# Nanobody replacements at the interface with a bacterial monooxygenase

The target is antibiotic biosynthesis monooxygenase from Gammaproteobacteria.

Target sequence: MRKRVIIKSRVKEGVLDRFLPFLEKNLPNVRGFSGCLKVAVLFDSDSRNLIFDEAWLSIKRHRNYLDSIENNGVMDELVSYLESPPKVEYYDHLEL

Starting nanobody, numbered sequentially along the chain: QVQLVETGGGLVQPGGSLKLSCAASGSVSSIIGMGWYRQAPGKQRELVATMFRRGNIISEDSVKGRFTISRDNAKNTVYLQMNSLKPEDTAVYYCNALAREYTFYGYWGQGTQVTVSS

Structure prediction before any mutation:
């Protein structure tokens, strides 16, 4: 069953100029990762709130991606730009 | 759950040294990074240094070359060696741990005071 993945955090003050190139470099890698269906990045400049809005074939596929970036150092760099730990939420798609 | 205990703060003259220690207990296998933040009176809490489980280190530019983070995996403990201390380093230093299980969790110690004064 397909899963919607919502990841929430807040970007540190003053780092956006470095964060955006980091995202541009890494988004093709997540979009091409096995089981990834969609990735959108939403940002509110007033609050610096950040949302990764993603769709995956399964939770396991998304966890495999998280494991991959933890092992290669991309996770370390991602969290270095954030004020708080990312909050990962999983949802089912309701057919309405 | 993760508990963090800091030790090693105190009063020191400018140019002096202190070594902070932070021991983690509880669900320590979930920790992917540990380090220190500091908060001076009237200021926001700021990162000092973090060491990730993979060994990568991130530190604030103002402390590079003066502060060194290290760890003892057998004791689940990270250390912050602070050399060439300045009055501007005066703050409460908080240990922080980033953990990953179902989602991410941040844990904080109670803090230890560092005062650099003549």
């Amino acid at each position: 069953m397909r899963k919607r993945v919502i990841i929430k955090s807040r970007v540190k003050e003053g780092v956006l100029d470095r964060f955006l190139p980091f995202l541009e470099k890494n988004l093709p890698n997540v979009r091409g990762f096995s089981g990834c269906l969609k990735v959108a990045v939403l940002f509110d400049s007033d609050s610096r709130n950040l949302i990764f809005d993603e769709a995956w074939l399964s939770i396991k596929r998304h966890r495999n991606y998280l494991d991959s970036i933890e092992n290669n150092g991309v996770m370390d760099e991602l969290v270095s730009y954030l004020e708080s730990p990312p909050k990962v939420e999983y949802y089912d798609h309701l057919e309405l | 759950q993760v508990q963090l205990v800091e030790t090693g703060g105190g009063l020191v003259q400018p140019g002096g040294s202190l070594k902070l220690s932070c021991a983690a207990s509880g669900s320590v296998s979930s920790i992917i990074g540990m380090g220190w933040y500091r908060q001076a009176p009237g200021k926001q809490r700021e990162l000092v240094a973090t060491m990730f489980r993979r060994g990568n280190i991130i530190s604030e530019d103002s402390v590079k070359g003066r502060f060194t983070i290290s760890r003892d995996n057998a004791k689940n403990t990270v250390y912050l060696q602070m050399n060439s201390l300045k009055p501007e380093d005066t703050a409460v230093y908080y240990c922080n741990a980033l953990a990953r299980e179902y989602t991410f969790y941040g844990y904080w110690g109670q803090g230890t005071q560092v005062t650099v004064s003549s």

All structures and binding outcomes here are computed, and none has been measured experimentally.

## CDR2 and the base of CDR3

Round 1 makes Phe52Val and Leu98Met in the binder, and predicted affinity falls sharply. Originally, Phe52 rests against the target's Asp76 and Val79, and Leu98 against its Val79 and Pro85. The variant cannot be placed reliably on the target. A smaller valine and a more flexible methionine may cover Val79 less well.

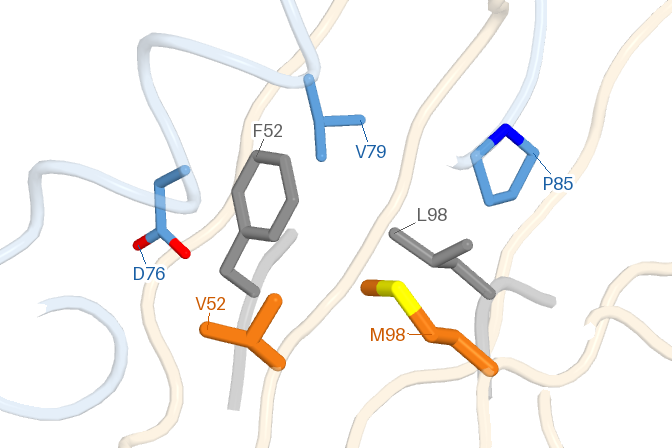
Phe52Val and Leu98Met near target Asp76, Val79 and Pro85, with old side chains gray, new ones orange and target residues blue. Throughout, dashed lines are the polar contacts of just the one model drawn; the text follows the consensus of the predictions, so the two can differ.

Arg53Tyr and Arg54Leu, in round 2, have a strongly negative predicted effect. Binder Arg53 forms a salt bridge with target Glu70, while Arg54 forms one with Asp76 and lies against Asn71 and Gly73. Removing both charges beside this acidic surface may explain why no dependable complex emerges.

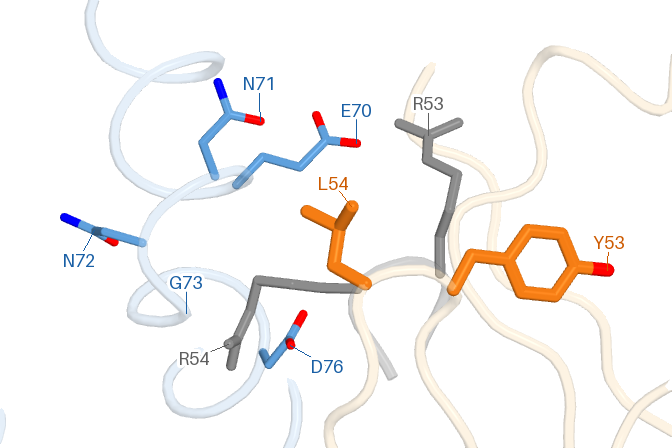
Arg53Tyr and Arg54Leu overlaid on the earlier complex, near target Glu70, Asn71, Gly73 and Asp76.

## CDR3 along the target strand, and nearby CDR2 positions

With Ile58Leu and Phe104Leu in round 3, predicted affinity falls. Binder Ile58 only grazes target Asp76 and Ser80, whereas Phe104 sits among the target's Met75, Pro85, Pro86 and Val88. Leucine may fill that nonpolar patch less fully, though the variant's placement is too uncertain to tell.

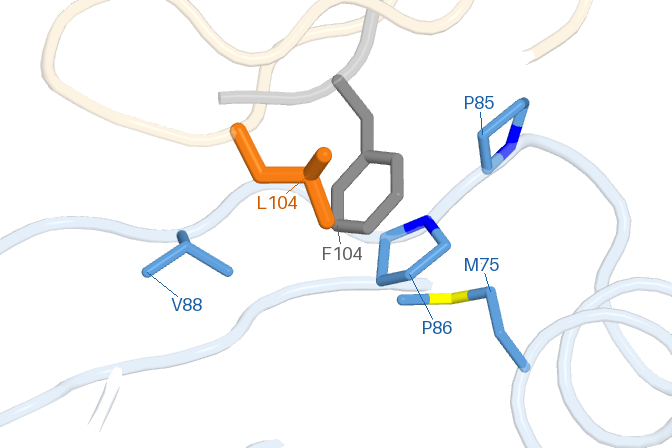
Phe104Leu beside target Met75, Pro85, Pro86 and Val88.

Round 4 combines Tyr102Asp and Thr103Ile, and the predicted effect is strongly negative. Binder Tyr102 leans on target Arg63 and Tyr90, and Thr103 hydrogen-bonds to the backbone of target Val88. No binding mode is well supported afterwards. Isoleucine lacks a hydroxyl and aspartate adds a charge, and either could be responsible.

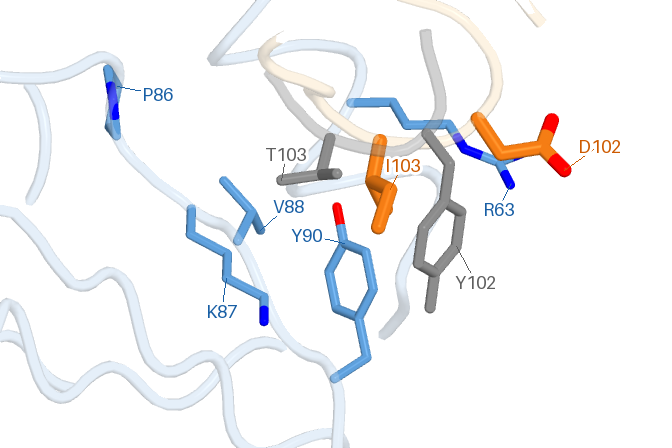
Tyr102Asp and Thr103Ile near target Arg63, Val88 and Tyr90.

Predicted affinity falls steeply in round 5, with Phe52Arg and Gly106Lys. The binder loses the ring that covers target Asp76 and Val79, and gains a long, charged side chain where glycine just brushes target Pro85. Charge probably suits these partly nonpolar sites poorly, but there is no reliable complex to inspect.

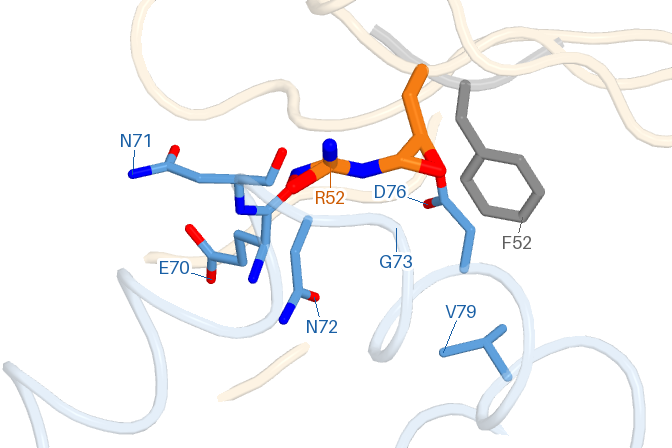
Phe52Arg near target Asp76 and Val79.

Thr103Gln and Phe104Val leave predicted affinity essentially unchanged in round 6. Binder Gln103 lies against target Tyr90 instead of bonding to Val88, Val104 retains only a faint contact with Val88, and Arg53 loses its salt bridge. The binder's Tyr105 appears to compensate, meeting target Met75 and Val88 and hydrogen-bonding to Glu70. The starting sequence remains the best design so far.

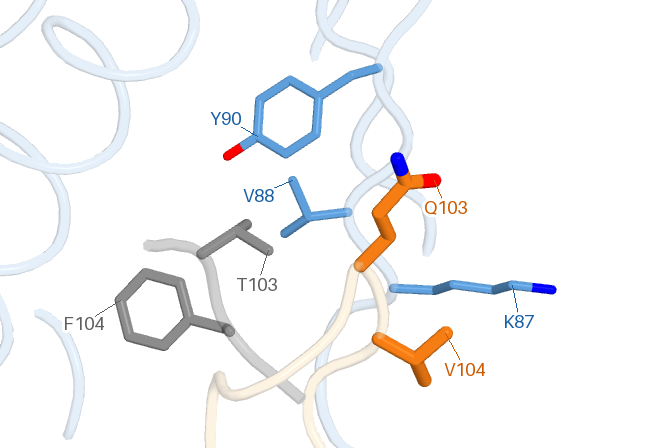
Thr103Gln and Phe104Val near target Lys87, Val88 and Tyr90, with the old binder overlaid on the new complex.

In round 7, Tyr102Ser and Gly106Ala raise predicted affinity. Binder Ser102 gives up most of the tyrosine's contacts, only skimming target Tyr90, while the methyl group of Ala106 settles against target Pro85. Binder Thr103 gains a hydrogen bond to the backbone of target Pro86 and packs against Val88. The two replacements may together seat CDR3 more closely, and both are carried forward into the best design so far.

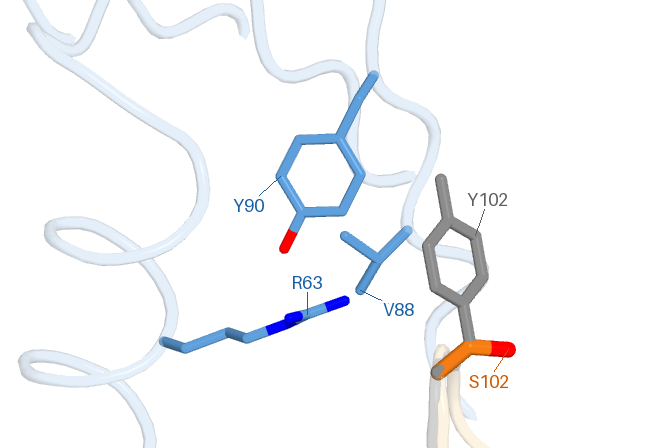
Tyr102Ser near target Arg63, Val88 and Tyr90.

The predicted effect of Tyr105Lys and Ala106Glu, in round 8, is strongly negative. Binder Tyr105 touches target Pro85 lightly, and Ala106 packs against it. Proline offers neither new charge a partner, which may be why the variant finds no convincing position.

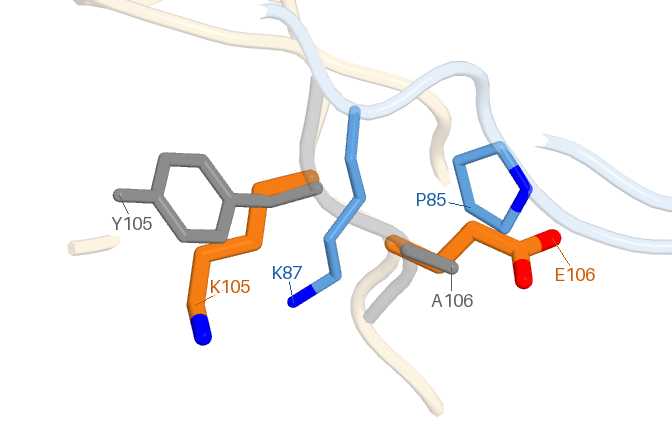
Tyr105Lys and Ala106Glu near target Pro85 and Lys87.

## The CDR2 flank and the CDR3 contact residues

Round 9 introduces Asn56Ser and Leu98Ile, and predicted affinity falls. Binder Ser56 turns a marginal contact with target Asp76 into a hydrogen bond, while Ile98 meets target Pro85 in place of the Val79 that leucine covers. Lost packing on Val79 may outweigh the new bond.

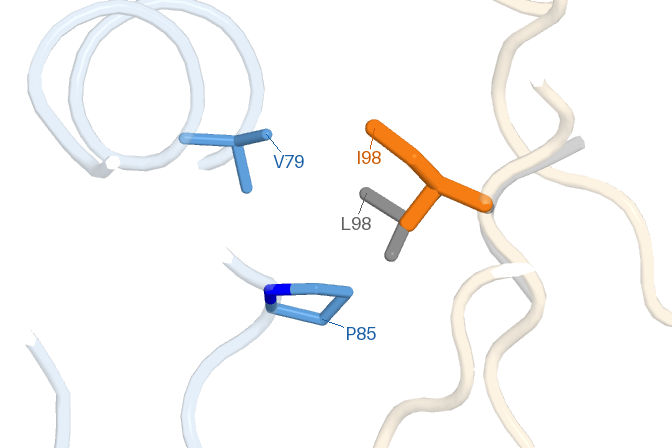
Leu98Ile beside target Val79 and Pro85.

For Ile58Thr and Phe104Lys in round 10, the predicted effect is negative. Binder Thr58 hydrogen-bonds to target Lys12 and lies against Ser80, but Lys104 keeps no persistent contact with the target. The nanobody shifts, bringing its framework against target Arg10 and Pro85 and breaking both bonds from binder Thr103 to the target backbone. Lysine seems unable to hold the nonpolar patch that phenylalanine occupies.

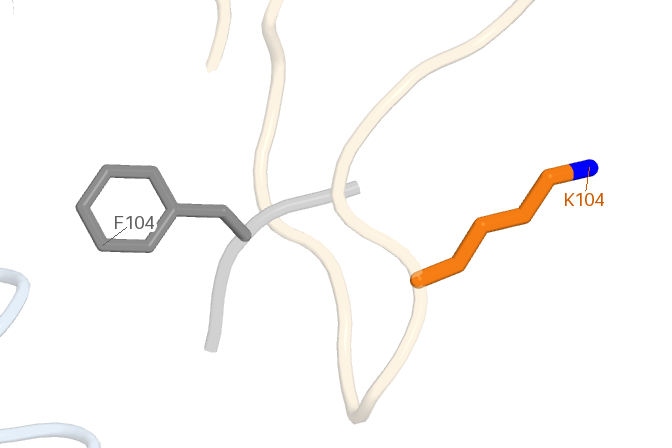
Phe104Lys, with the old binder overlaid on the new complex and no target residue close enough to be drawn.

Asn56Trp and Phe104Thr lower predicted affinity greatly in round 11. They put a bulky ring at the binder's glancing contact with target Asp76, and a small polar side chain at the patch around target Met75 and Val88. Crowding or lost packing could account for the unresolved binding mode.

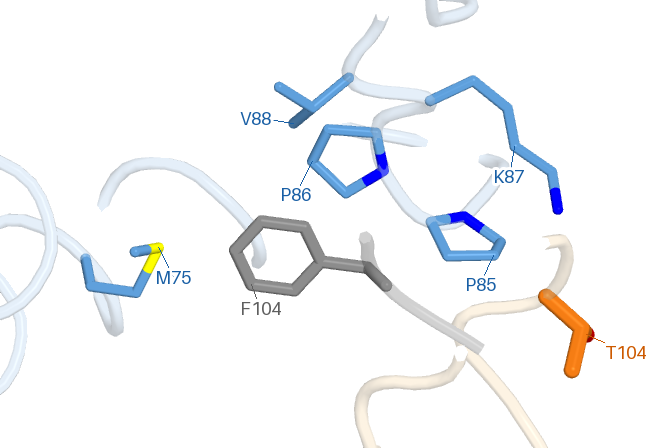
Phe104Thr overlaid on the earlier complex, near target Met75, Pro85, Pro86 and Val88.

Round 12 pairs Arg100Tyr with Phe104Glu, for a large negative predicted effect. Binder Arg100 lies along target Leu66 and forms salt bridges with Asp67 and Glu70. Tyrosine cannot supply that charge, and glutamate would be costly to bury at the binder's position 104. The resulting complex is too uncertain to interpret.

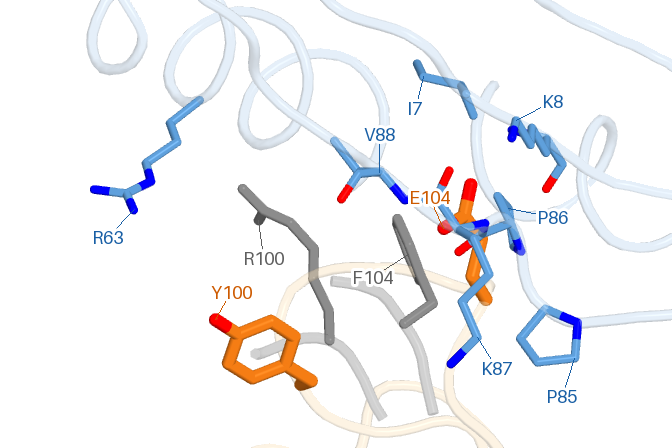
Arg100Tyr and Phe104Glu overlaid on the earlier complex, near target Arg63, Pro85, Pro86 and Val88.

When Arg100Tyr accompanies Ile58Gln in round 13, predicted affinity falls. Binder Tyr100 packs against target Leu66, Glu70 and Met75 and hydrogen-bonds to Asp67, while Gln58 bonds to target Lys12 and the Ser80 backbone. However, the salt bridges from position 100 disappear, as do binder Thr103's contacts with target Pro86 and Val88. The new contacts apparently do not repay those losses.

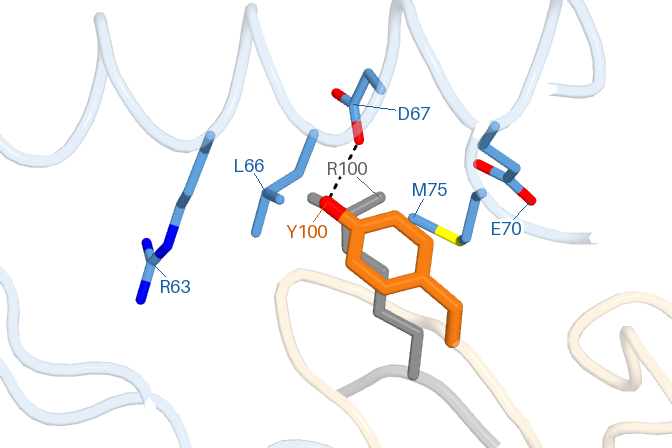
Arg100Tyr among target Arg63, Leu66, Asp67, Glu70 and Met75.

## Both loops across the strand and helices

Predicted affinity falls markedly with Ser102Arg and Thr103Tyr in round 14, and no trustworthy complex is obtained. Binder Ser102 hardly reaches target Tyr90, but Thr103 bonds to the backbone of target Pro86 and Val88. Tyrosine may be too large for that close approach, and arginine could be repelled by target Arg63.

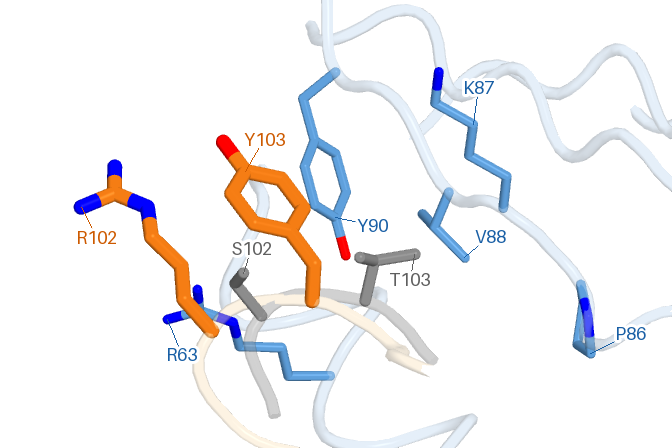
Ser102Arg and Thr103Tyr near target Arg63, Pro86, Val88 and Tyr90.

In round 15, Phe52Val and Arg53Gly have a strongly negative predicted effect. The binder loses its ring against target Asp76 and Val79 along with its salt bridge to Glu70, and its position becomes uncertain. Every variant lacking Phe52 fares badly, which suggests the ring matters, although it is never replaced alone.

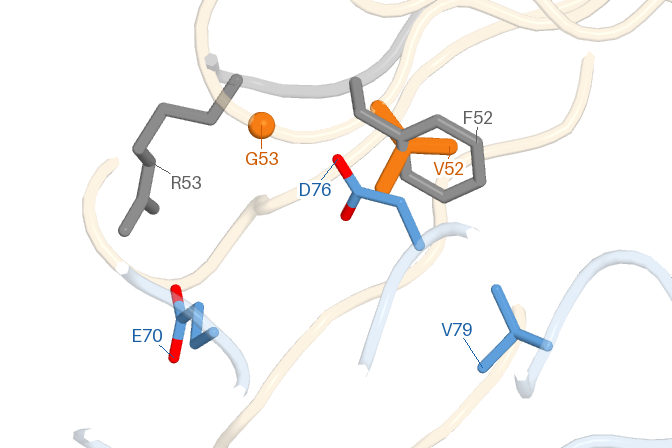
Phe52Val and Arg53Gly overlaid on the earlier complex, near target Glu70, Asp76 and Val79.

Round 16 applies Ser102Tyr and Tyr105Lys, and predicted affinity falls heavily. The binder's Ser102 and Tyr105 make only slight contacts, with target Tyr90 and Pro85 respectively, so these do little to explain why the variant cannot be placed. Tyr102 is tolerated in the starting design and Tyr105Lys also appears in round 8, which casts suspicion on the lysine.

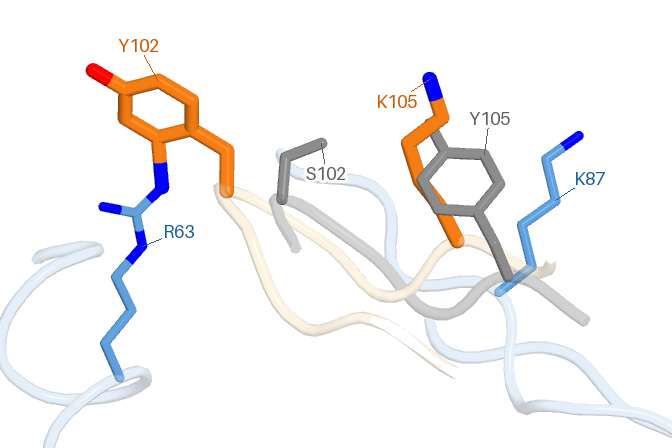
Ser102Tyr and Tyr105Lys near target Arg63 and Lys87.

With Arg54Ser and Phe104Tyr in round 17, predicted affinity rises sharply, and both are kept. Binder Ser54 trades the arginine's salt bridge with target Asp76 for a hydrogen bond and gives up the Asn71 and Gly73 contacts, while binder Asn56 also bonds to Asp76. Tyr104 retains target Met75, Pro86 and Val88, leaves Pro85, packs against Leu66 and Glu70, and hydrogen-bonds to Glu70. Binder Arg100 now packs against Glu70 too, though it approaches the like-charged target Arg63. Tyrosine plausibly suits a nonpolar patch with an acidic rim, but the share owed to each replacement is unknown.

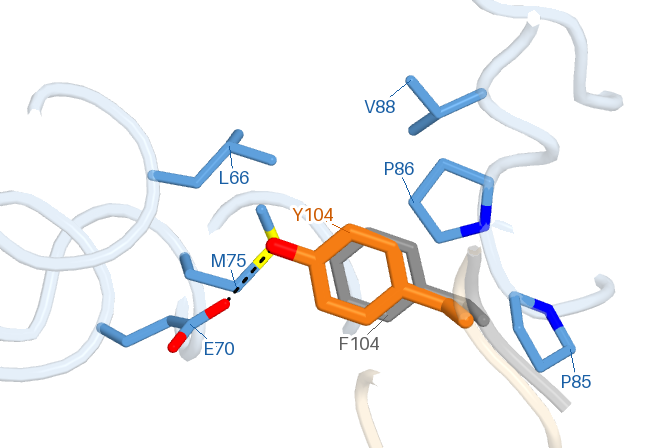
Phe104Tyr among target Leu66, Glu70, Met75, Pro85, Pro86 and Val88.

## The interface as a whole

The best design overall carries Arg54Ser, Tyr102Ser, Phe104Tyr and Gly106Ala. Its interface is modelled with confidence, and its predicted affinity is far above that of the starting nanobody.

Final sequence: QVQLVETGGGLVQPGGSLKLSCAASGSVSSIIGMGWYRQAPGKQRELVATMFRSGNIISEDSVKGRFTISRDNAKNTVYLQMNSLKPEDTAVYYCNALARESTYYAYWGQGTQVTVSS

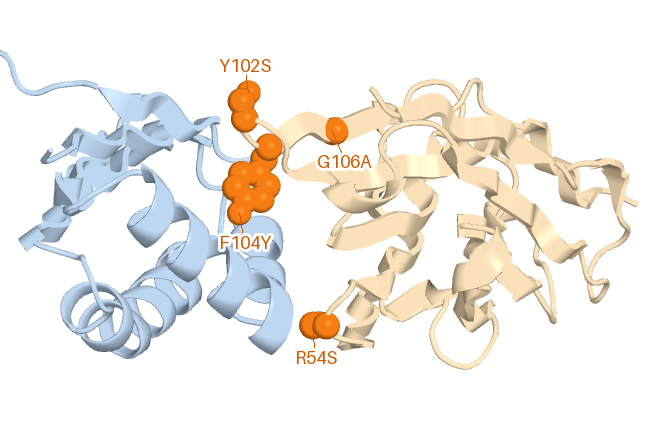
The final complex, with the target pale blue, the binder pale orange and the side chains that differ from the start as orange spheres.

The predictions favor an aromatic residue at binder position 104, with tyrosine in the best design covering target Leu66, Met75, Pro86 and Val88 while bonding to Glu70. In the rest of CDR3 they favor Arg100 against target Asp67 and Glu70, Thr103 against the target backbone, and small side chains at 102 and 106. Binder Phe52 and Leu98 cover target Val79, while the short, polar Ser54 and Asn56 engage target Asp76.

They disfavor charges at binder positions 52 and 104 to 106, the loss of Arg100, and bulky hydrophobic residues at 103. Extra hydrogen bonds at position 58 bring no predicted gain when CDR3 loses its hold on the strand. Because every round changes two residues, these preferences are inferences from pairs.